A tryptophan sits partway along a helix of FapA, the FruA-associating protein of Myxococcaceae, in a site made of helical surfaces and a short tail. The sequence used here may be just one domain of the protein, and its partner is a 77-residue helical minibinder. Every structure and every change in binding that follows is a computer's prediction, not an observation.

The target: MNAQTEQAPHYEELSSADYAALEVWDPTQVVITPRMAARLWLQTSLRLTRAQKELHDAIFANDASEEAKDRYAEARAELDSAEAWALHVARNIPRHR

The starting binder: MDEEEYRRAIISFLLLILKFMIESIKVGDRESFFRHYKLFLEIFKELEGDLTPEEIKEIIKIFIEVMKEYIKKEEEQ

The predicted pose of the binder on its target:
């Protein structure tokens, strides 16, 4: 019954220029349209999904070595960074209500 | 159309956080669970104004079910 969302053909991905603009996005200087906001949330979701997957993999690959500890620490740091970015996005997209 | 696309994107993101909370319960990672819980609350607070009352009710229902599952797991140790 579940249509696979990972198989969803949302091939209207952001262009390289769109990604570059979003990397330096400053909400005080740039007007965000609903379409751009949707694409920004797609980028944010993809980053968060990748970070969570890597953290999961680092947990499962834990053999108590220093390499495993470093991998876990790096995965945790990236997840934290991706979450901080998501909150930044949520706080700075204009609300209409 | 763009407004509907926007609402779907933020609903999907909120549901993704809830999915991560469920996954954290399954693997017993309390730290990740509470980090996602806090993130969900903060982001939902910022975004709920862009959702319909029906969408808000559905998201809250799912969130409550996730919290019930966490409490159940905590009691089982």
């Amino acid at each position: 019954m579940n249509a696979q969302t990972e198989q969803a053909p949302h091939y209207e991905e952001l262009s390289s220029a769109d990604y570059a603009a979003l990397e330096v996005w400053d909400p005080t200087q740039v007007v965000i349209t609903p379409r751009m906001a949707a694409r920004l949330w797609l980028q944010t979701s993809l980053r968060l999904t990748r970070a969570q997957k890597e953290l999961h993999d680092a947990i499962f690959a834990n053999d108590a070595s220093e390499e495993a500890k470093d991998r876990y620490a790096e995965a945790r740091a990236e997840l934290d960074s991706a979450e901080a970015w998501a909150l930044h996005v949520a706080r700075n997209i204009p609300r209409h209500r | 159309m763009d407004e509907e696309e926007y609402r779907r994107a933020i609903i999907s993101f909120l549901l993704l956080i809830l999915k991560f909370m469920i996954e954290s319960i399954k693997v017993g990672d309390r730290e990740s669970f509470f980090r996602h819980y806090k993130l969900f609350l903060e982001i939902f607070k910022e975004l709920e104004g862009d959702l319909t009352p029906e969408e808000i009710k559905e998201i809250i229902k799912i969130f409550i079910e996730v919290m019930k599952e966490y409490i159940k797991k905590e009691e089982e140790q």

Edits always name binder residues, and each mutant is built on and compared with the best design so far.

We begin with F13H+S24N+D29L+E75A. Phe13 lies against the target's Trp41, Thr44, Ser45, Leu48 and Ala86, Asp29 pairs with its Arg76, and Ser24 and Glu75 have no steady partner. Should we expect the mutant to keep, gain or lose binding? It is predicted to gain, and all four edits carry forward. His13 stays against Trp41 and Thr44 and hydrogen-bonds to Ser45, Asn24 hydrogen-bonds to target Gln52, Leu29 meets target Ile59, and Ala75 stays clear. The binder's His36 loses its hydrogen bonds. Better matching of polar and nonpolar partners may explain the gain, but no single edit can take the credit.

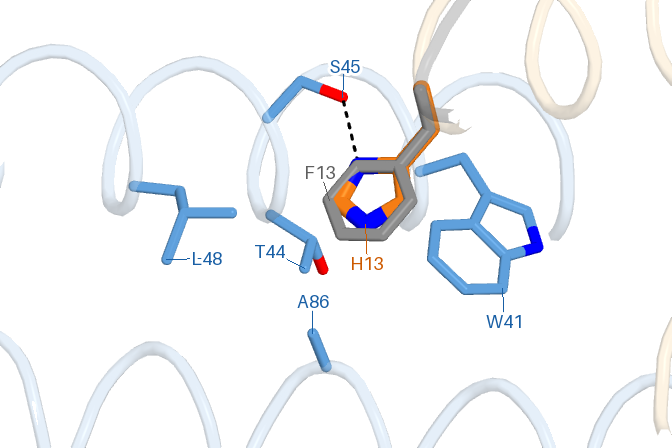
F13H among target Trp41, Thr44, Ser45, Leu48 and Ala86, with the old side chain gray, the new one orange and target residues blue. Only one of the repeated predictions is pictured each time, with dashes for its possible hydrogen bonds; some don't hold up in repeat predictions, and the text doesn't count them.

Y6I replaces a ring resting on the target's Ala37, Trp41 and Ile93. Does predicted affinity rise or fall? It falls steeply, and the binder cannot be placed with confidence. Isoleucine is hydrophobic too, but probably lacks the reach and breadth to cover this patch.

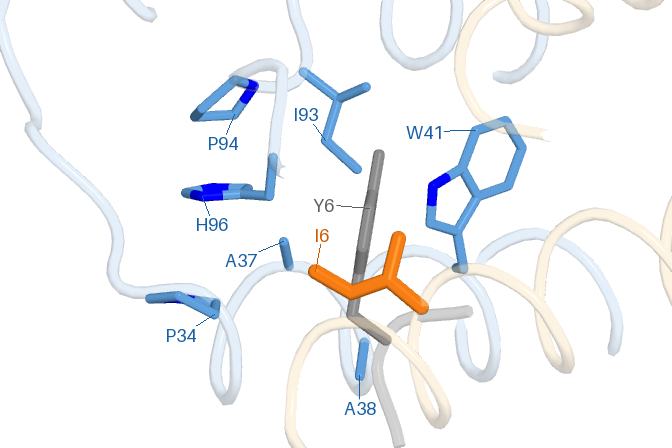
Y6I near target Ala37, Trp41 and Ile93.

E46D shortens a glutamate that touches target Ala90 and forms a salt bridge with target Arg91. Does that damage the modelled interface? Yes, badly. Asp46 keeps Ala90 and hydrogen-bonds to the backbone of target Arg95, but loses Arg91, which pairs with the binder's Glu42 instead. Length seems to matter here as well as charge.

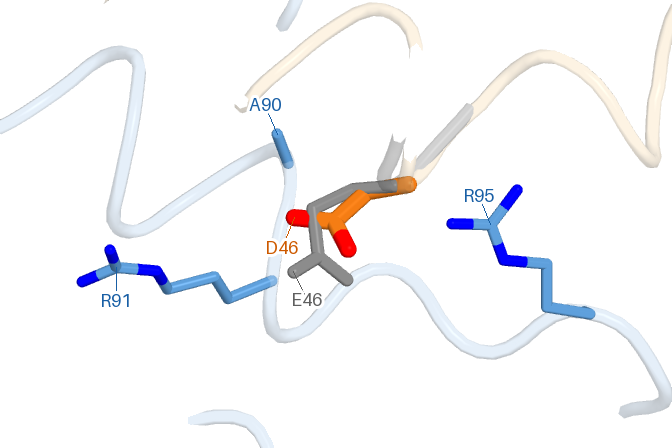
E46D beside target Ala90, Arg91 and Arg95.

In E3D+E5D+Y6R+E46D, the old Glu3 touches target Pro34, Glu5 meets target Arg35 and Ala38, Tyr6 covers the Trp41 patch, and Glu46 pairs with target Arg91. Would this hurt how the binder is expected to stick? It is predicted to hurt greatly, with no dependable pose. E46D is costly by itself, and arginine probably suits the nonpolar patch poorly.

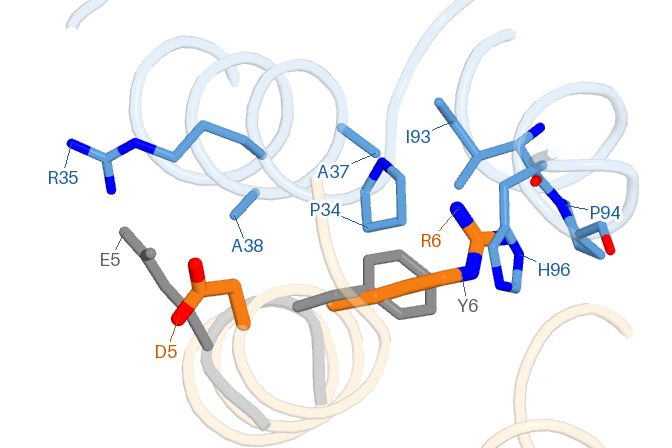
Y6R and E5D, laid onto the earlier design's pose, near target Arg35, Ala37, Ala38 and Ile93.

Now take D2S+E5K+F20Y+R35K. Asp2 grazes target Pro34 and Arg35, Glu5 pairs with that arginine, and Phe20 covers target Leu48, Thr49 and Gln52. The binder's own Arg35 pairs with target Asp80 and Glu83. Is binding expected to hold, grow or fade? The prediction is a large loss. Ser2 touches Pro34, Lys5 forfeits the salt bridge, Tyr20 hydrogen-bonds to Thr49 but leaves Leu48, and Lys35 keeps Asp80 but not Glu83. Lost charge pairs and nonpolar contact may both contribute.

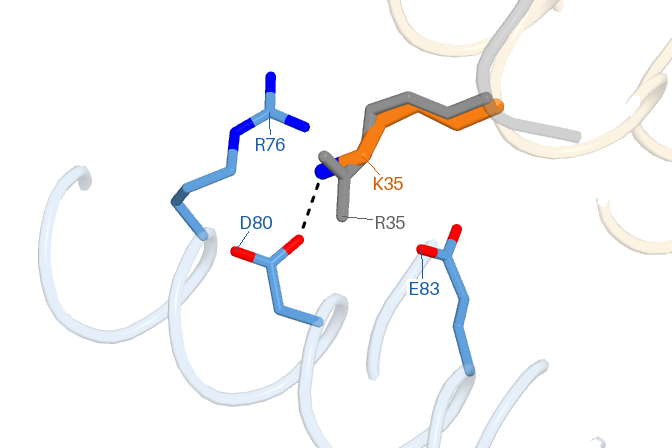
R35K beside target Arg76, Asp80 and Glu83.

I10A trims a side chain that leans on target Trp41. What happens to computed affinity? It is about unchanged, so Ile10 stays. Alanine only brushes the tryptophan, suggesting that this contact is dispensable while others surround the ring.

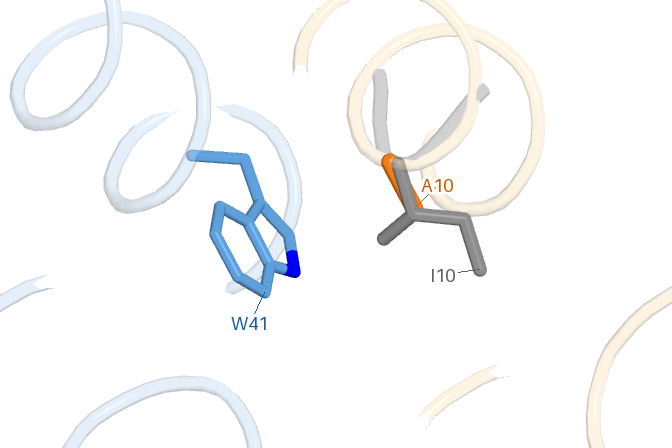
I10A next to target Trp41.

Consider D2F+R35K+I43L+L47Y. Asp2 skims the target and binder Arg35 pairs with its acids, while Ile43 touches target Ala86, Leu87 and Ala90, and Leu47 touches target Trp41 and Ala90. Does the modelled interface suffer? Yes, severely, and no reliable placement emerges. Tyrosine may crowd the space beside Trp41, though the edits cannot be separated.

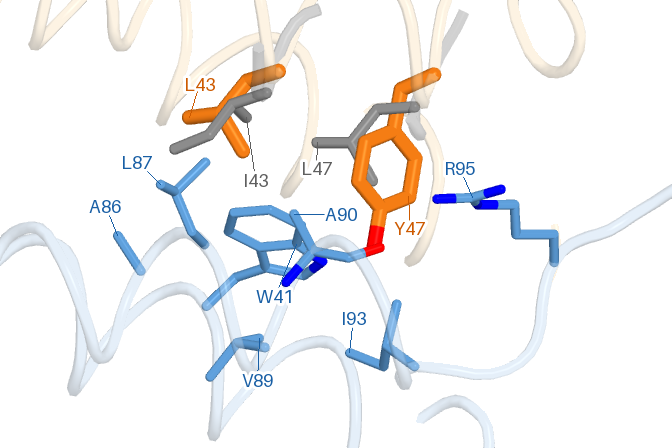
L47Y and I43L near target Trp41, Ala86, Leu87 and Ala90.

V27F enlarges a residue touching target Phe60. Would that hurt predicted binding? No, it has little effect, and Val27 stays. The new ring reaches target His56 as well as Phe60, so this end of the site appears to accept bulk without rewarding it.

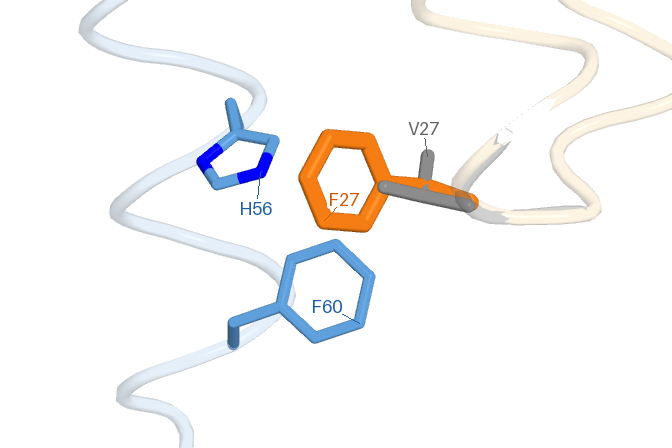
V27F beside target His56 and Phe60.

L47H alters the leucine lying against target Trp41 and Ala90. Do we expect binding to be kept, gained or lost? Much of it is predicted to be lost. Histidine keeps both partners and hydrogen-bonds to the Ala90 backbone, but the binder's Ile43 comes away from target Ala86 and Leu87. A polar ring probably fits this nonpolar spot poorly and unsettles its neighbours.

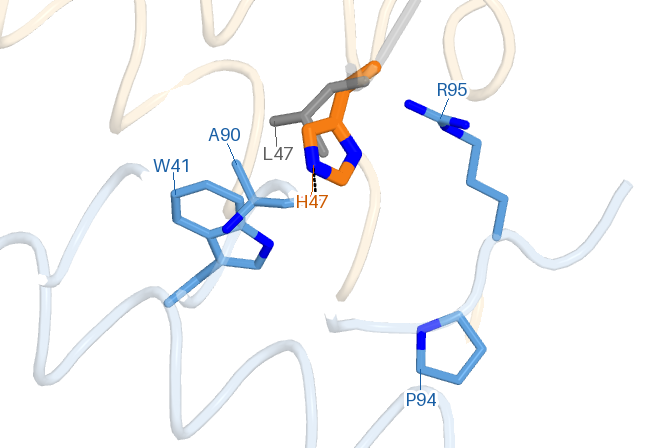
L47H near target Trp41 and Ala90.

H36T+L39Q+E42W+I43W reworks the second helix. His36 grazes target Gln52 and Glu83, Leu39 touches Glu83, Glu42 touches target Leu87, and Ile43 sits over the target's Ala86, Leu87 and Ala90. Does predicted affinity go up or down? Far down, with no trustworthy pose. The tryptophans may be too large to lie between these helices, but neither is tested alone.

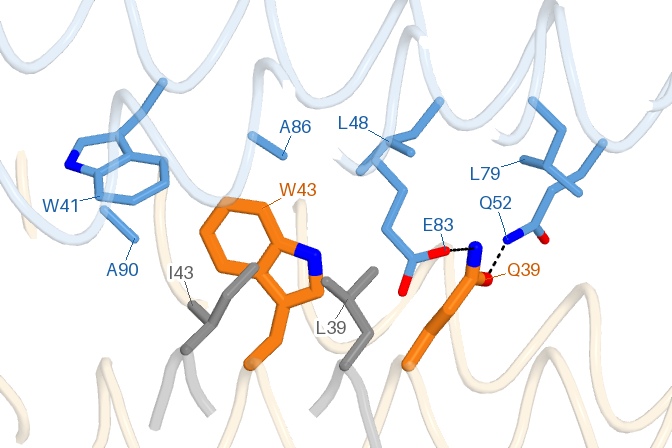
I43W and L39Q near target Trp41, Glu83, Ala86 and Ala90.

H36L changes only that histidine, with its faint touch on target Gln52 and Glu83. Does it damage the modelled interface? No, binding is predicted to benefit, and the edit carries forward. Leu36 makes equally faint contact, while the binder's Leu29 now reaches target His56. The contacts explain little, though shedding a polar group with no good partner may help.

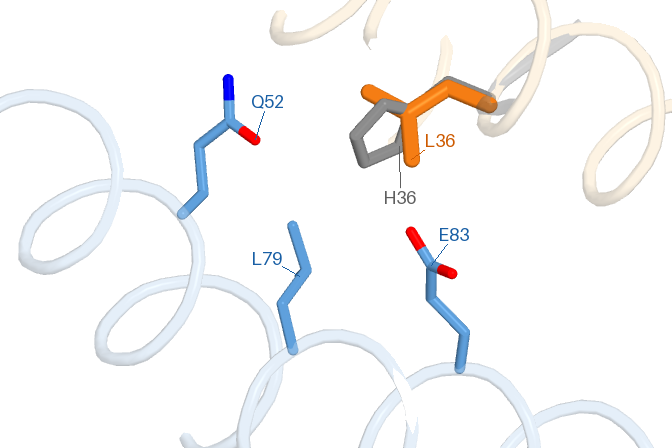
H36L near target Gln52, Leu79 and Glu83.

E5A+Y6F+E46P+D50F touches Glu5 and Glu46, which pair with target Arg35 and Arg91, and Tyr6 on the Trp41 patch. It also replaces Asp50, which hydrogen-bonds to target His96 and to the backbone there and at Arg95. Would the binder be expected to stick less well? Yes, far less, and its position becomes uncertain. Removing these acids and putting proline in a helix are both plausible causes.

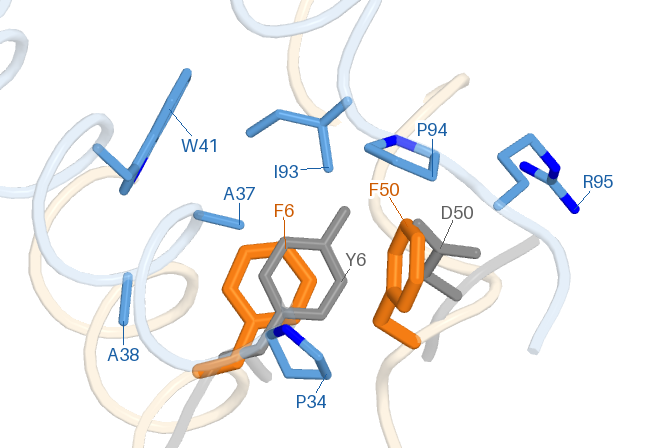
Y6F and D50F near target Ala37, Trp41, Ile93 and Arg95.

D50S changes just the aspartate bonded to the target's tail at Arg95 and His96. Is binding likely to be kept, gained or lost? The prediction is a clear loss, though a smaller one. Serine merely brushes Arg95 and the hydrogen bonds disappear, so the carboxylate probably anchors the tail.

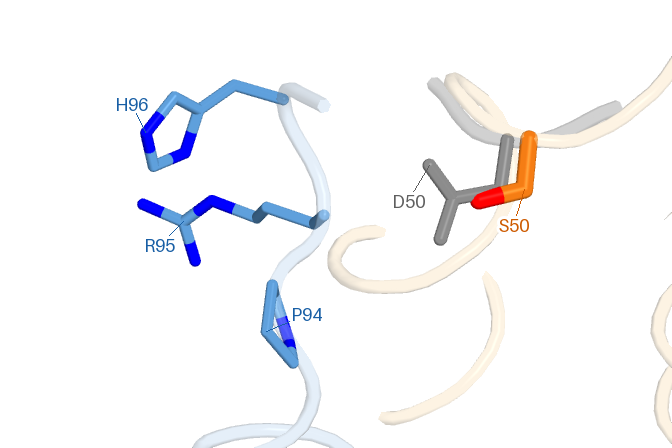
D50S beside target Pro94, Arg95 and His96.

I43V takes a carbon from the residue over target Ala86, Leu87 and Ala90. Does computed affinity gain or lose? Neither, and Ile43 stays. Valine gives up Ala86 but holds the others, which is apparently enough, perhaps helped by new salt bridges elsewhere.

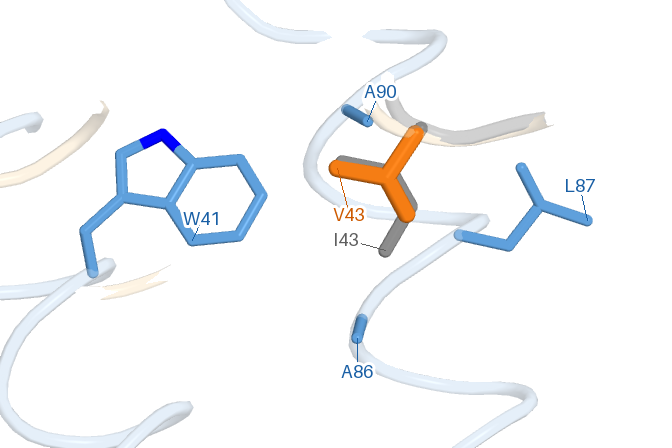
I43V near target Ala86, Leu87 and Ala90.

In F20I+L39M+E42W+L47M, the old Phe20 covers target Leu48, Thr49 and Gln52, Leu39 touches target Glu83, Glu42 touches target Leu87, and Leu47 meets target Trp41 and Ala90. Is the modelled interface harmed? Yes, heavily, leaving no credible pose. Every replacement is hydrophobic, so shape may be the trouble, though we cannot say where.

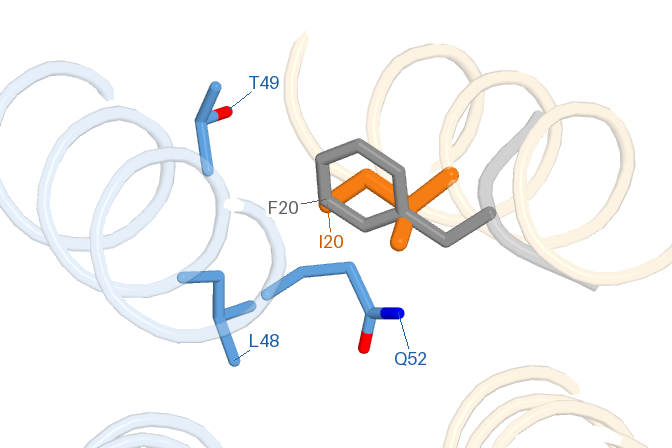
F20I beside target Leu48, Thr49 and Gln52.

Next comes Y6F+L29K+R35Q+E42S. Tyr6 covers the Trp41 patch, Leu29 lies on target His56, Ile59 and Phe60, binder Arg35 pairs with target Asp80, and Glu42 touches target Leu87. Would this hurt predicted binding? Yes, greatly, and the binder has no settled position. Lysine on a largely nonpolar patch and a lost charge pair are both suspects, so the missing tyrosine hydroxyl cannot be singled out.

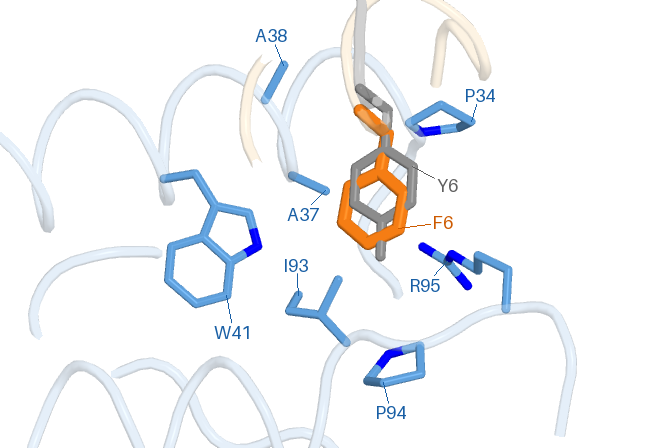
Y6F, laid onto the earlier design's pose, near target Ala37, Trp41 and Ile93.

With A9L+L16K+L39D+D50E, the old Ala9 touches target Ala38, Leu16 target Ser45 and Leu39 target Glu83, while Asp50 holds the tail. Should binding hold, improve or decline? It is predicted to decline sharply, with no convincing pose. Leu9 may be too bulky, and Asp39 may repel Glu83.

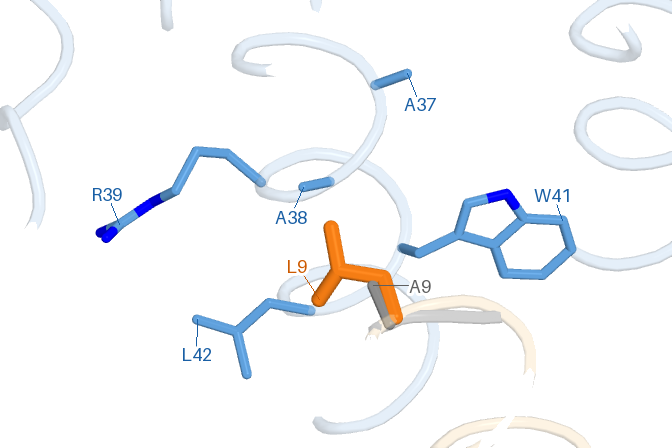
A9L, laid onto the earlier design's pose, near target Ala37, Ala38 and Trp41.

L29A shortens the loop residue lying on target His56, Ile59 and Phe60. Is predicted affinity higher or lower? It is about the same, and Leu29 stays. Alanine makes no steady contact, but the binder's Val27 picks up His56, so the leucine's contacts seem replaceable.

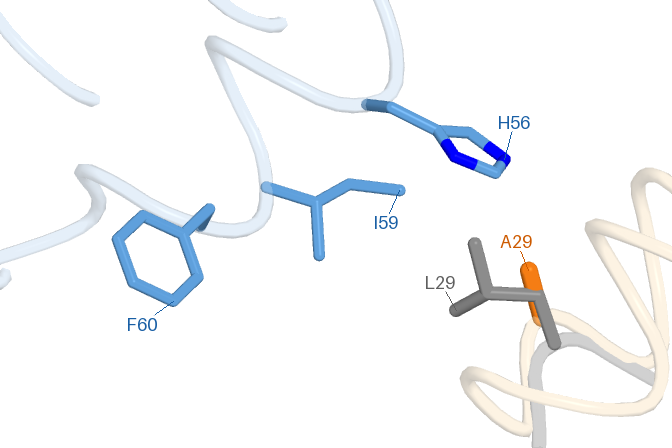
L29A near target His56, Ile59 and Phe60.

The best design overall carries F13H+S24N+D29L+H36L+E75A. It is predicted to bind far better than the starting binder, with a confidently modelled interface.

Its sequence: MDEEEYRRAIISHLLLILKFMIENIKVGLRESFFRLYKLFLEIFKELEGDLTPEEIKEIIKIFIEVMKEYIKKEAEQ

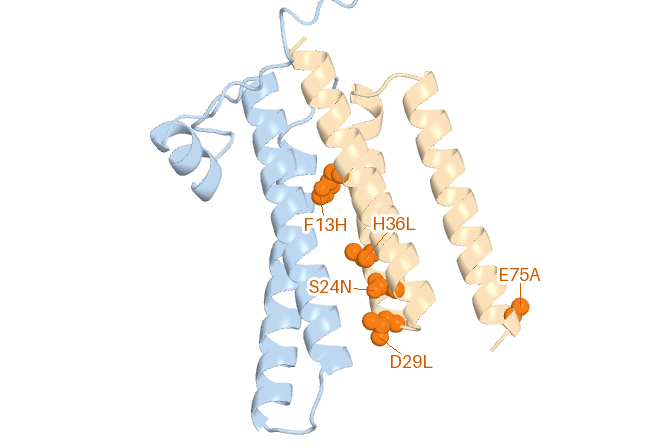
The whole final complex, with the target pale blue, the binder pale orange and side chains that differ from the start as orange spheres.

So what does this target want? The predictions favor tyrosine at binder position 6 and leucine at 47, flanking target Trp41. They favor a full-length glutamate at 46 for target Arg91, and aspartate at 50 for the tail at Arg95 and His96. Leucine is preferred to histidine at 36, and either isoleucine or valine serves at 43. His13 and Asn24 supply hydrogen bonds to the target's helix, although their benefit is seen only within a group of edits. Phe20 and the salt bridges from binder Glu5 and Arg35 look worth keeping, on similarly indirect evidence. Positions 10 and 29 tolerate alanine, and 27 tolerates phenylalanine. The predictions argue against losing the ring at 6, putting a polar ring at 47, shortening the acid at 46 or removing it at 50, and, less certainly, crowding the second helix with tryptophans.